Design review: a nanobody against an Hpt domain-containing protein from Cellulosimicrobium

Target sequence: MKDDLRRAWTALADDLDGDAQAVRRFFVAYRDLLVPRIEAAAAALARGDEGEARRMLLTVRSTSLMVGAEEVAAAVTRVLDRSGVRRVADERRALDELRAVARTVLEEVTWLLSDPPTTLGQPIGSKR

Starting nanobody (VHH): EVQLVESGGGLVQAGGSLRLSCVASGIKHRFFMQAWYRQPPGNERDWVATINFKETFTADSVKGRFTVSRDNAKNTLYLQMNSLEPEDTATYYCWDDLLKIWGQGTLVTVSS

A model of the two together, with the target as the first chain:
Amino acid sequence: MKDDLRRAWTALADDLDGDAQAVRRFFVAYRDLLVPRIEAAAAALARGDEGEARRMLLTVRSTSLMVGAEEVAAAVTRVLDRSGVRRVADERRALDELRAVARTVLEEVTWLLSDPPTTLGQPIGSKR
Amino acid sequence: EVQLVESGGGLVQAGGSLRLSCVASGIKHRFFMQAWYRQPPGNERDWVATINFKETFTADSVKGRFTVSRDNAKNTLYLQMNSLEPEDTATYYCWDDLLKIWGQGTLVTVSS
Repeated sequence: MKDDLRRAWTALADDLDGDAQAVRRFFVAYRDLLVPRIEAAAAALARGDEGEARRMLLTVRSTSLMVGAEEVAAAVTRVLDRSGVRRVADERRALDELRAVARTVLEEVTWLLSDPPTTLGQPIGSKR
Repeated sequence: EVQLVESGGGLVQAGGSLRLSCVASGIKHRFFMQAWYRQPPGNERDWVATINFKETFTADSVKGRFTVSRDNAKNTLYLQMNSLEPEDTATYYCWDDLLKIWGQGTLVTVSS
């Protein structure tokens, strides 16, 4: 997961012609909004608002793929699959898995933001 | 200072088409993710479509009829709306996820 995030940062920076500030802003936004978006989706599921829940979950999945957090994206997919069968216990379990992996990813994003890769693809974590 | 300004709304007959624009002023950066939302009269704001630098996705209610796109050189977000129905009547807003800002909205009215 940590290496995936660094690779995604470097790839995103390359896609954006080395605009490191824009990449940083995206990762900061991801860190700050990940949990609120997950909880908004959970609240929407609890009230039966499947449209809003799907909206929030797809946003979490898309932004997670962009930052290289593939385990968060996979956990989102499991929530989406479980809400389709409407099994409350399975949905709760999938949401708890999503919450757990999100906490791990937020720690890794925080570390990445403290020592980000250069736009020239410098080795990850080598300076420490 | 960055502002989002929507335009292109108006009155259109059912079955017609409109293209909405959202121009970001005062900024020269690459976008990451932008979206269209709509607020029907007397209802809450609903998501319509999202675009990032890799892909687009749309709400099921408008899939196949609405297409989100972007012209990066003009810093402009578009929503092409085809086969419009009266239930598409709403104020349409653009959203920039990086900047956390909304536009002021543009009204679309679809008559029968």

The site is mostly helical, with hydrophobic side chains flanked by arginines. The binder's Phe32 and Phe53 cover target Leu12, Ala22, Phe26 and Met66, its Phe57 rests on target Leu58 and Ser62, and its Asp97 forms a salt bridge with target Arg37. Residues are numbered sequentially along each chain, not by an antibody scheme. All structures and binding effects here are computed, and none is measured. Each trial mutates the binder and is compared with the parent, the best design so far.

Trial 1. Arg30→Lys/Phe53→Trp/Asp97→Asn is predicted to loosen the grip on the target. In the parent, Arg30 grazes target Leu16 and Asp19, Phe53 lies against target Leu12 and Met66, and Asp97 pairs with target Arg37. Asparagine gives up that pairing's negative charge, and tryptophan may crowd the hydrophobic patch, but the variant has no reliable pose in which to check either idea.

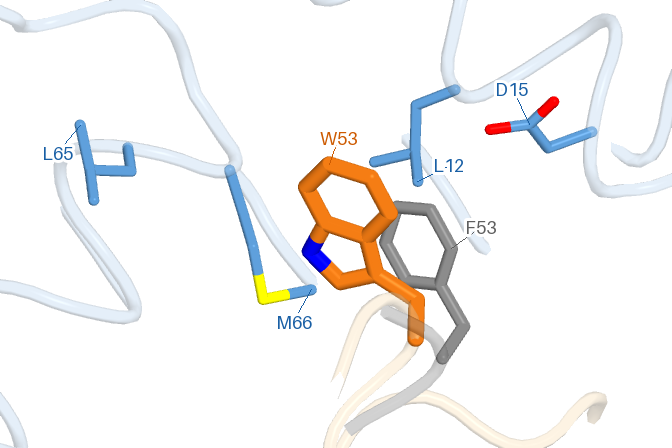
Phe53→Trp overlaid on the parent's pose by target Leu12, Asp15, Leu65 and Met66, with the old side chain gray, the new one orange and target residues blue. Dashes in these pictures mark polar contacts in a single prediction; some don't hold up in repeat predictions, and the text doesn't count them.

Trial 2. The His29→Leu/Phe32→Leu/Asp97→Phe variant is predicted to bind worse, and its placement is uncertain. His29 has no steady contact to lose. The likelier costs are removing the CDR1 ring that meets target Ala22 and Phe26, and putting a hydrophobic group where a carboxylate faces target Arg37.

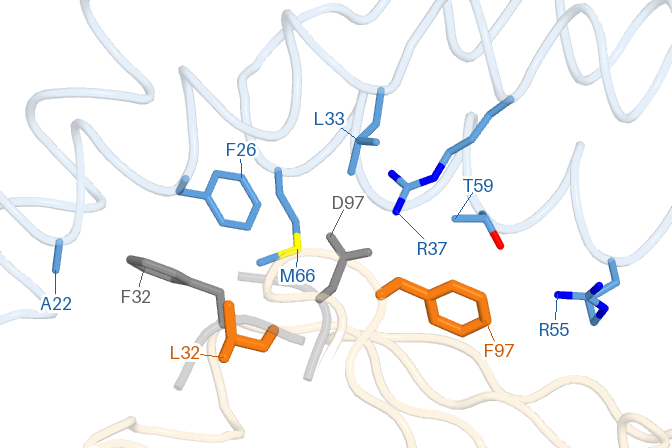
Phe32→Leu and Asp97→Phe, with target residues including Ala22, Phe26 and Arg37.

Trial 3. Arg30→Tyr/Asn52→Ser/Asp97→Glu yields a much tighter predicted binder and becomes the parent. Where arginine only brushes the surface, Tyr30 packs against target Leu16, Asp19 and Ala22 and hydrogen-bonds to Asp19, suiting a spot that is both hydrophobic and acidic. Ser52 keeps the hydrogen bond to target Ser62 but leaves Met66, and the longer Glu97 keeps the salt bridge to target Arg37. In CDR2, Lys54 now reaches target Leu65, Glu55 pairs with target Arg61, and Thr58 gains a backbone hydrogen bond to target Arg54. Binder Phe32 loses target Ala22. Tyr30 changes most visibly, but the gain belongs to the three mutations together.

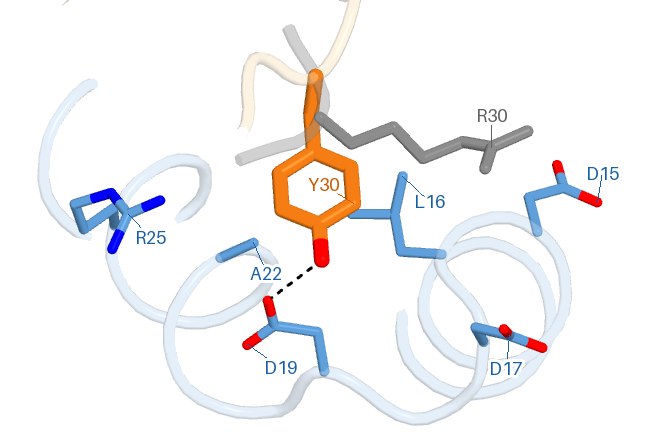
Arg30→Tyr, with target residues including Leu16, Asp19 and Ala22.

Trial 4. In the model, Glu55→Arg/Phe57→Trp/Leu98→Thr appears to impair binding severely. No dependable pose emerges. Reversing the charge at 55 replaces a salt bridge to target Arg61 with probable repulsion. Threonine also offers target Phe26 less hydrophobic surface than Leu98 does, while the effect of a larger ring by target Leu58 cannot be separated out.

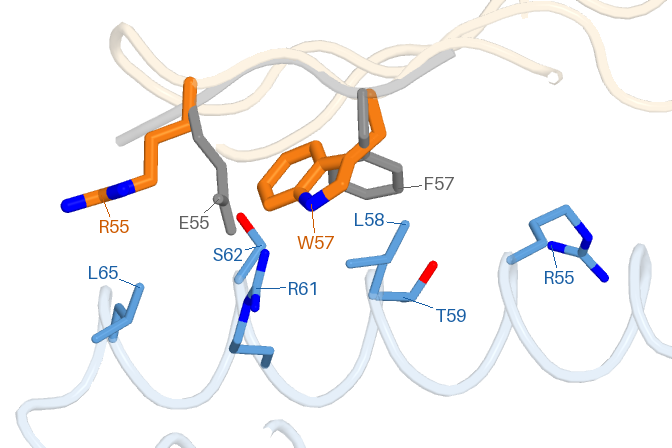
Glu55→Arg and Phe57→Trp overlaid on the parent's pose, near target Leu58, Arg61 and Ser62.

Trial 5. For His29→Tyr/Phe57→Trp, the predicted result against the parent is worse binding. Position 29 makes no steady contact with either side chain. Trp57 extends the packing from target Leu58 to Thr59 and Ser62, and binder Phe32, Met33 and Phe53 each pick up contact, but binder Tyr30 loses its hydrogen bond to target Asp19. Mutating its neighbour may disturb CDR1, though the contacts do not settle the cause.

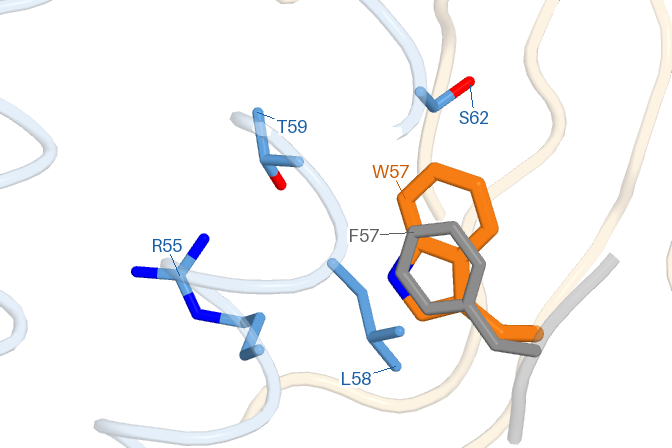
Phe57→Trp beside target Arg55, Leu58, Thr59 and Ser62.

Trial 6. With Phe32→Tyr/Phe53→Tyr/Phe57→Tyr, the modelled grip loosens. Each ring gains a hydroxyl. Tyr32 keeps target Phe26 and Met66 but loses Leu12 and Leu16, and Tyr53 trades target Leu12 for Asp15. Tyr57 adds hydrogen bonds to the backbone of target Leu58 and Thr59. These apparently fail to repay the lost cover on the leucine patch, which has little to offer a hydroxyl.

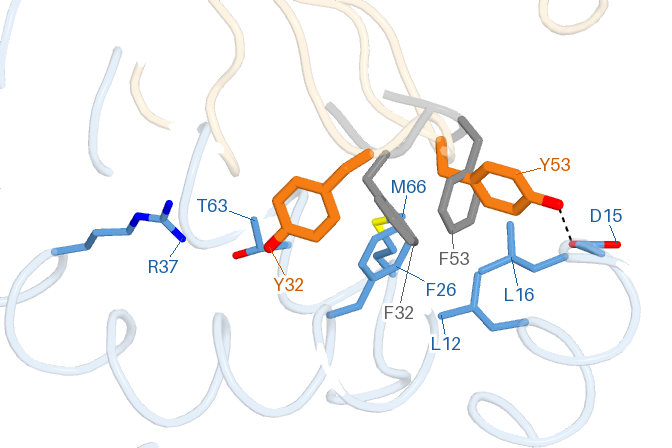
Phe32→Tyr and Phe53→Tyr, with target residues including Leu12, Leu16, Phe26 and Met66.

Trial 7. The Tyr30→His/Glu55→Pro/Thr58→Val variant is expected to bind far worse. It cannot be placed with confidence. Histidine may be too short to reproduce the tyrosine's contacts around target Asp19, and proline both removes the partner of target Arg61 and constrains CDR2. The Thr58 bond to target Arg54 involves backbone, so valine's effect is harder to judge.

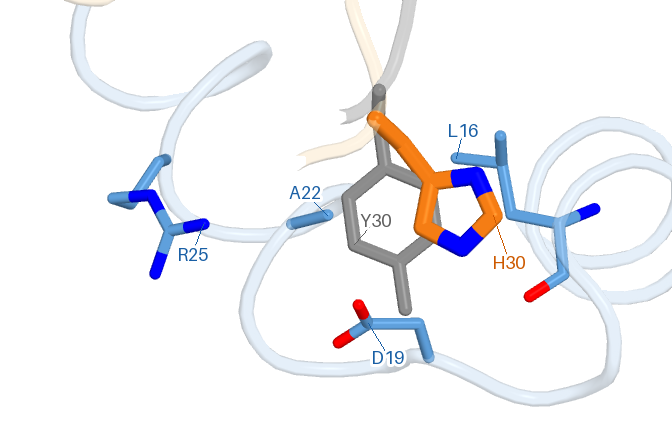
Tyr30→His beside target Leu16, Asp19, Ala22 and Arg25.

Trial 8. Lys54→Gly/Glu55→Ile/Phe57→Ser yields a much looser predicted binder, with no settled pose. The set strips CDR2 of the lysine lying on target Leu65 and Met66, the charge facing target Arg61 and the ring on target Leu58. Any or all of these losses could be responsible.

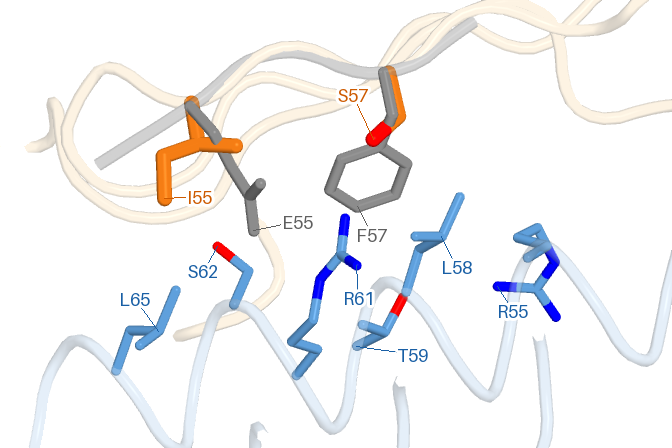
Glu55→Ile and Phe57→Ser overlaid on the parent's pose, near target Leu58, Arg61 and Ser62.

Trial 9. Tyr30→Phe/Phe57→Val/Leu98→Ser appears to weaken predicted binding sharply, leaving the pose unresolved. Phe30 lacks the hydroxyl for bonding to target Asp19. Valine and serine offer less surface to target Leu58 and Phe26, respectively, so the variant plausibly weakens contacts in all three CDRs.

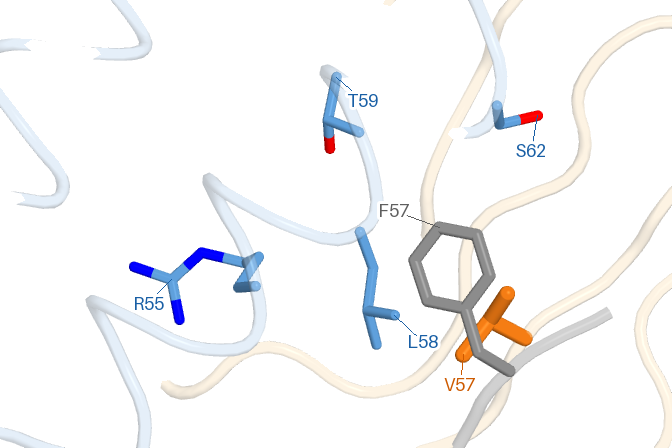
Phe57→Val beside target Arg55, Leu58, Thr59 and Ser62.

Trial 10. Against the parent, Phe57→Val/Glu97→Gln is computed to bind far worse. The model finds no convincing arrangement. Glutamine matches glutamate in size but cannot form the salt bridge with target Arg37. That suggests the charge matters, although losing the ring on target Leu58 could also account for the result.

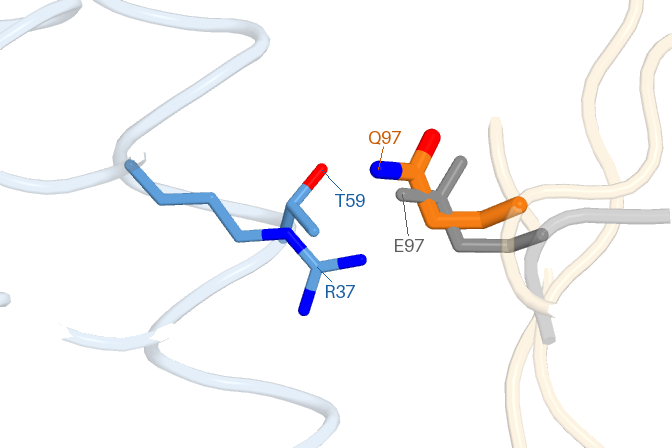
Glu97→Gln beside target Arg37 and Thr59.

Trial 11. The predicted grip of the Leu98→Ile/Lys100→Arg variant tightens, and it becomes the parent. In CDR3, Ile98 keeps the hydrophobic contact with target Phe26. Arg100 adds packing on target Leu33, though like the lysine it sits near the positive charge of target Arg37. Binder Phe32 regains target Ala22 and Glu97 meets target Thr59, while framework Asp60 loses its salt bridge to target Arg54. A closer fit around CDR3 may outweigh that loss.

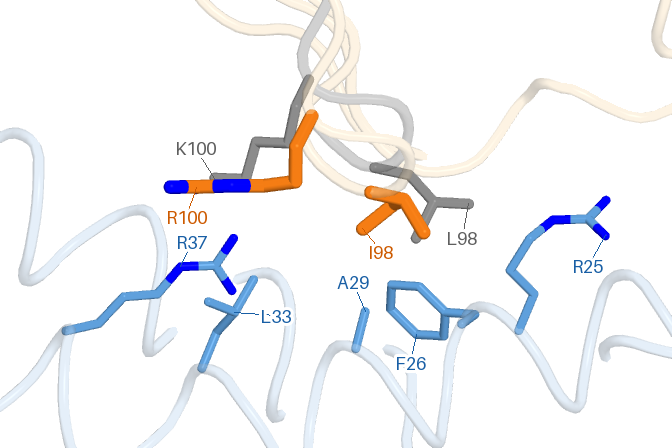
Leu98→Ile and Lys100→Arg, with target residues including Phe26, Leu33 and Arg37.

Trial 12. The Met33→Val/Gln34→Ala/Phe57→Trp variant is predicted to bind better and is carried forward. Val33 gives up methionine's packing on target Thr59 and Thr63, only skimming the surface, and position 34 has no steady contact before or after. Trp57 spreads over target Leu58, Thr59 and Ser62 and hydrogen-bonds to the backbone of target Arg55. Binder Phe53 also gains target Leu16. Since Trp57 is present in the setbacks of trials 4 and 5, its value seems to depend on context; shortening residue 33 may give it room by target Thr59.

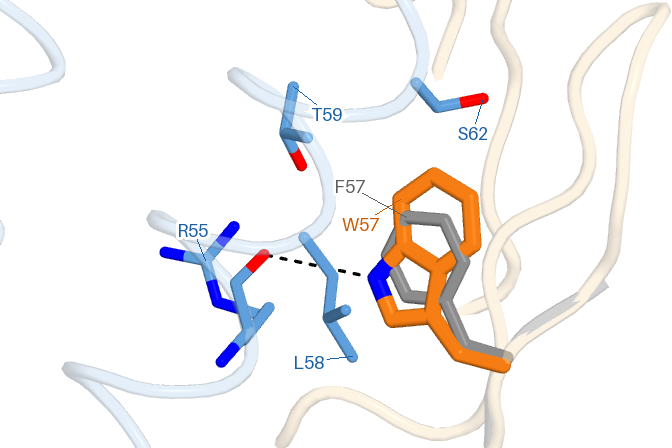
Phe57→Trp beside target Arg55, Leu58, Thr59 and Ser62.

Trial 13. Phe32→Glu/Ser52→Gly/Glu97→Asp produces a far looser binder in the prediction, with no trustworthy pose. Glu32 would put a charge among target Leu16, Ala22, Phe26 and Met66, and Gly52 has no hydroxyl for target Ser62. Asp97 shortens the reach to target Arg37, but it makes that salt bridge in the starting design, so the buried charge is the stronger suspect.

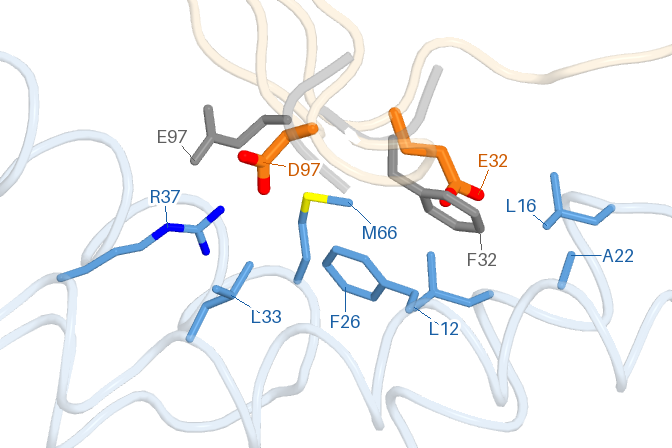
Phe32→Glu and Glu97→Asp overlaid on the parent's pose, near target Leu16, Phe26, Arg37 and Met66.

Trial 14. Phe32→Tyr/Lys54→Arg/Trp57→Asp appears to impair binding in the model. Tyr32 stays on the hydrophobic patch, exchanging target Ala22 for Leu12. Arg54 loses the lysine's hold on target Leu65 and Met66, and Asp57 only grazes target Arg55 and Leu58. Binder Tyr30 and Tyr37 also lose hydrogen bonds to target Asp19 and Arg55, respectively. Scattered new contacts, including a backbone bond from binder Lys28 to target Arg25, do not seem to compensate.

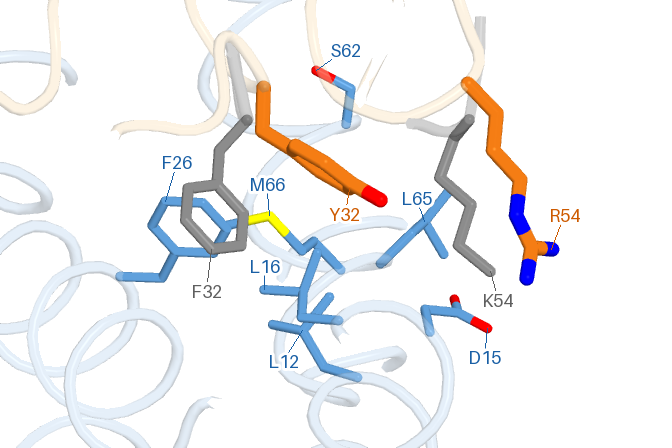
Phe32→Tyr and Lys54→Arg, with target residues including Leu16, Phe26, Leu65 and Met66.

Trial 15. Tyr30→Asn/Lys54→Tyr/Trp57→Tyr comes out worse than the parent in predicted binding. Asn30 abandons the tyrosine's contacts and just reaches target Arg25, although binder His29 takes over target Leu16 and Asp19. Tyr54 preserves the packing on target Leu65 and Met66. Tyr57 keeps target Leu58 and hydrogen-bonds to Arg61 and Ser62, but binder Ser52 loses its own bond to that serine. Reduced packing at 30 and 57 is a plausible cause.

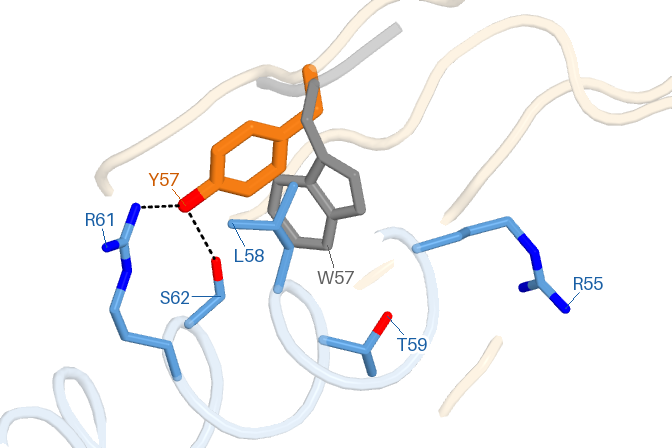
Trp57→Tyr, with target residues including Leu58, Arg61 and Ser62.

Trial 16. With Trp57→Asp/Glu97→His/Ile98→Phe, the predicted grip loosens greatly. The pose shifts, and Asp57 retains none of the tryptophan's contacts. His97 touches target Thr59 but loses the salt bridge and backbone hydrogen bond to target Arg37. Phe98 extends beyond target Phe26 and Ala29 to Thr63 and Met66, yet binder Tyr30, Phe32 and Tyr37 each lose a contact. The extra hydrophobic bulk apparently cannot replace the anchors at 57 and 97.

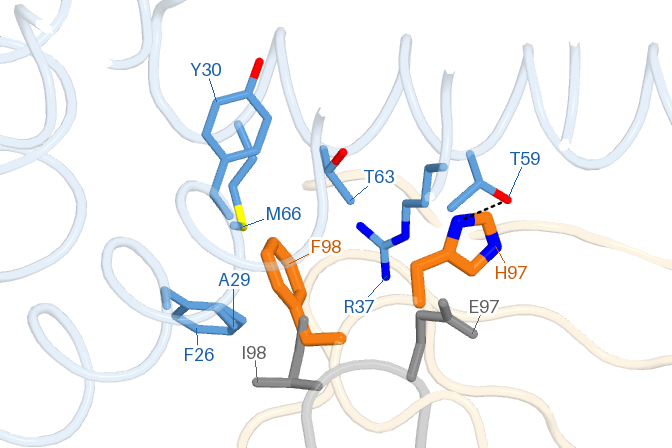
Ile98→Phe and Glu97→His, with target residues including Phe26, Arg37, Thr59 and Met66.

The best design is the variant from trial 12, carrying Arg30→Tyr/Met33→Val/Gln34→Ala/Asn52→Ser/Phe57→Trp/Asp97→Glu/Leu98→Ile/Lys100→Arg. It is predicted to bind far better than the start, with a confidently modelled interface.

Final sequence: EVQLVESGGGLVQAGGSLRLSCVASGIKHYFFVAAWYRQPPGNERDWVATISFKETWTADSVKGRFTVSRDNAKNTLYLQMNSLEPEDTATYYCWDEILRIWGQGTLVTVSS

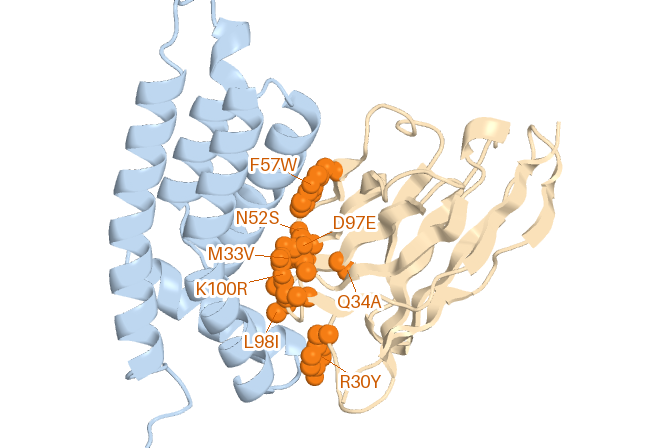
The final complex, with the target pale blue, the binder pale orange and side chains that differ from the start as orange spheres.

The predictions favor hydrophobic cover on the patch formed by target Leu12, Leu16, Ala22, Phe26, Ala29 and Met66, supplied by phenylalanines at binder positions 32 and 53 and isoleucine at 98. At its edge they favor tyrosine at 30, which both packs and hydrogen-bonds to target Asp19. Position 97 appears to need an acid, glutamate in the best design, facing target Arg37.

Along the helix from target Arg55 to Met66, the predictions favor a large aromatic at binder position 57, best as tryptophan alongside Val33 and Ala34. Binder Ser52 and Glu55 hydrogen-bond to target Ser62, Lys54 lies over target Leu65 and Met66, and framework Tyr37 and Trp47 hold target Arg55. Binder Arg100 remains close to the like charge of target Arg37, and no trial tests neutralizing it.

The predictions disfavor charges or added hydroxyls on the hydrophobic patch, small or acidic residues at 57, replacing Tyr30, and removing the acids at 55 or 97. Every trial combines mutations, so these preferences are inferences from groups of changes, and none is established for a single residue.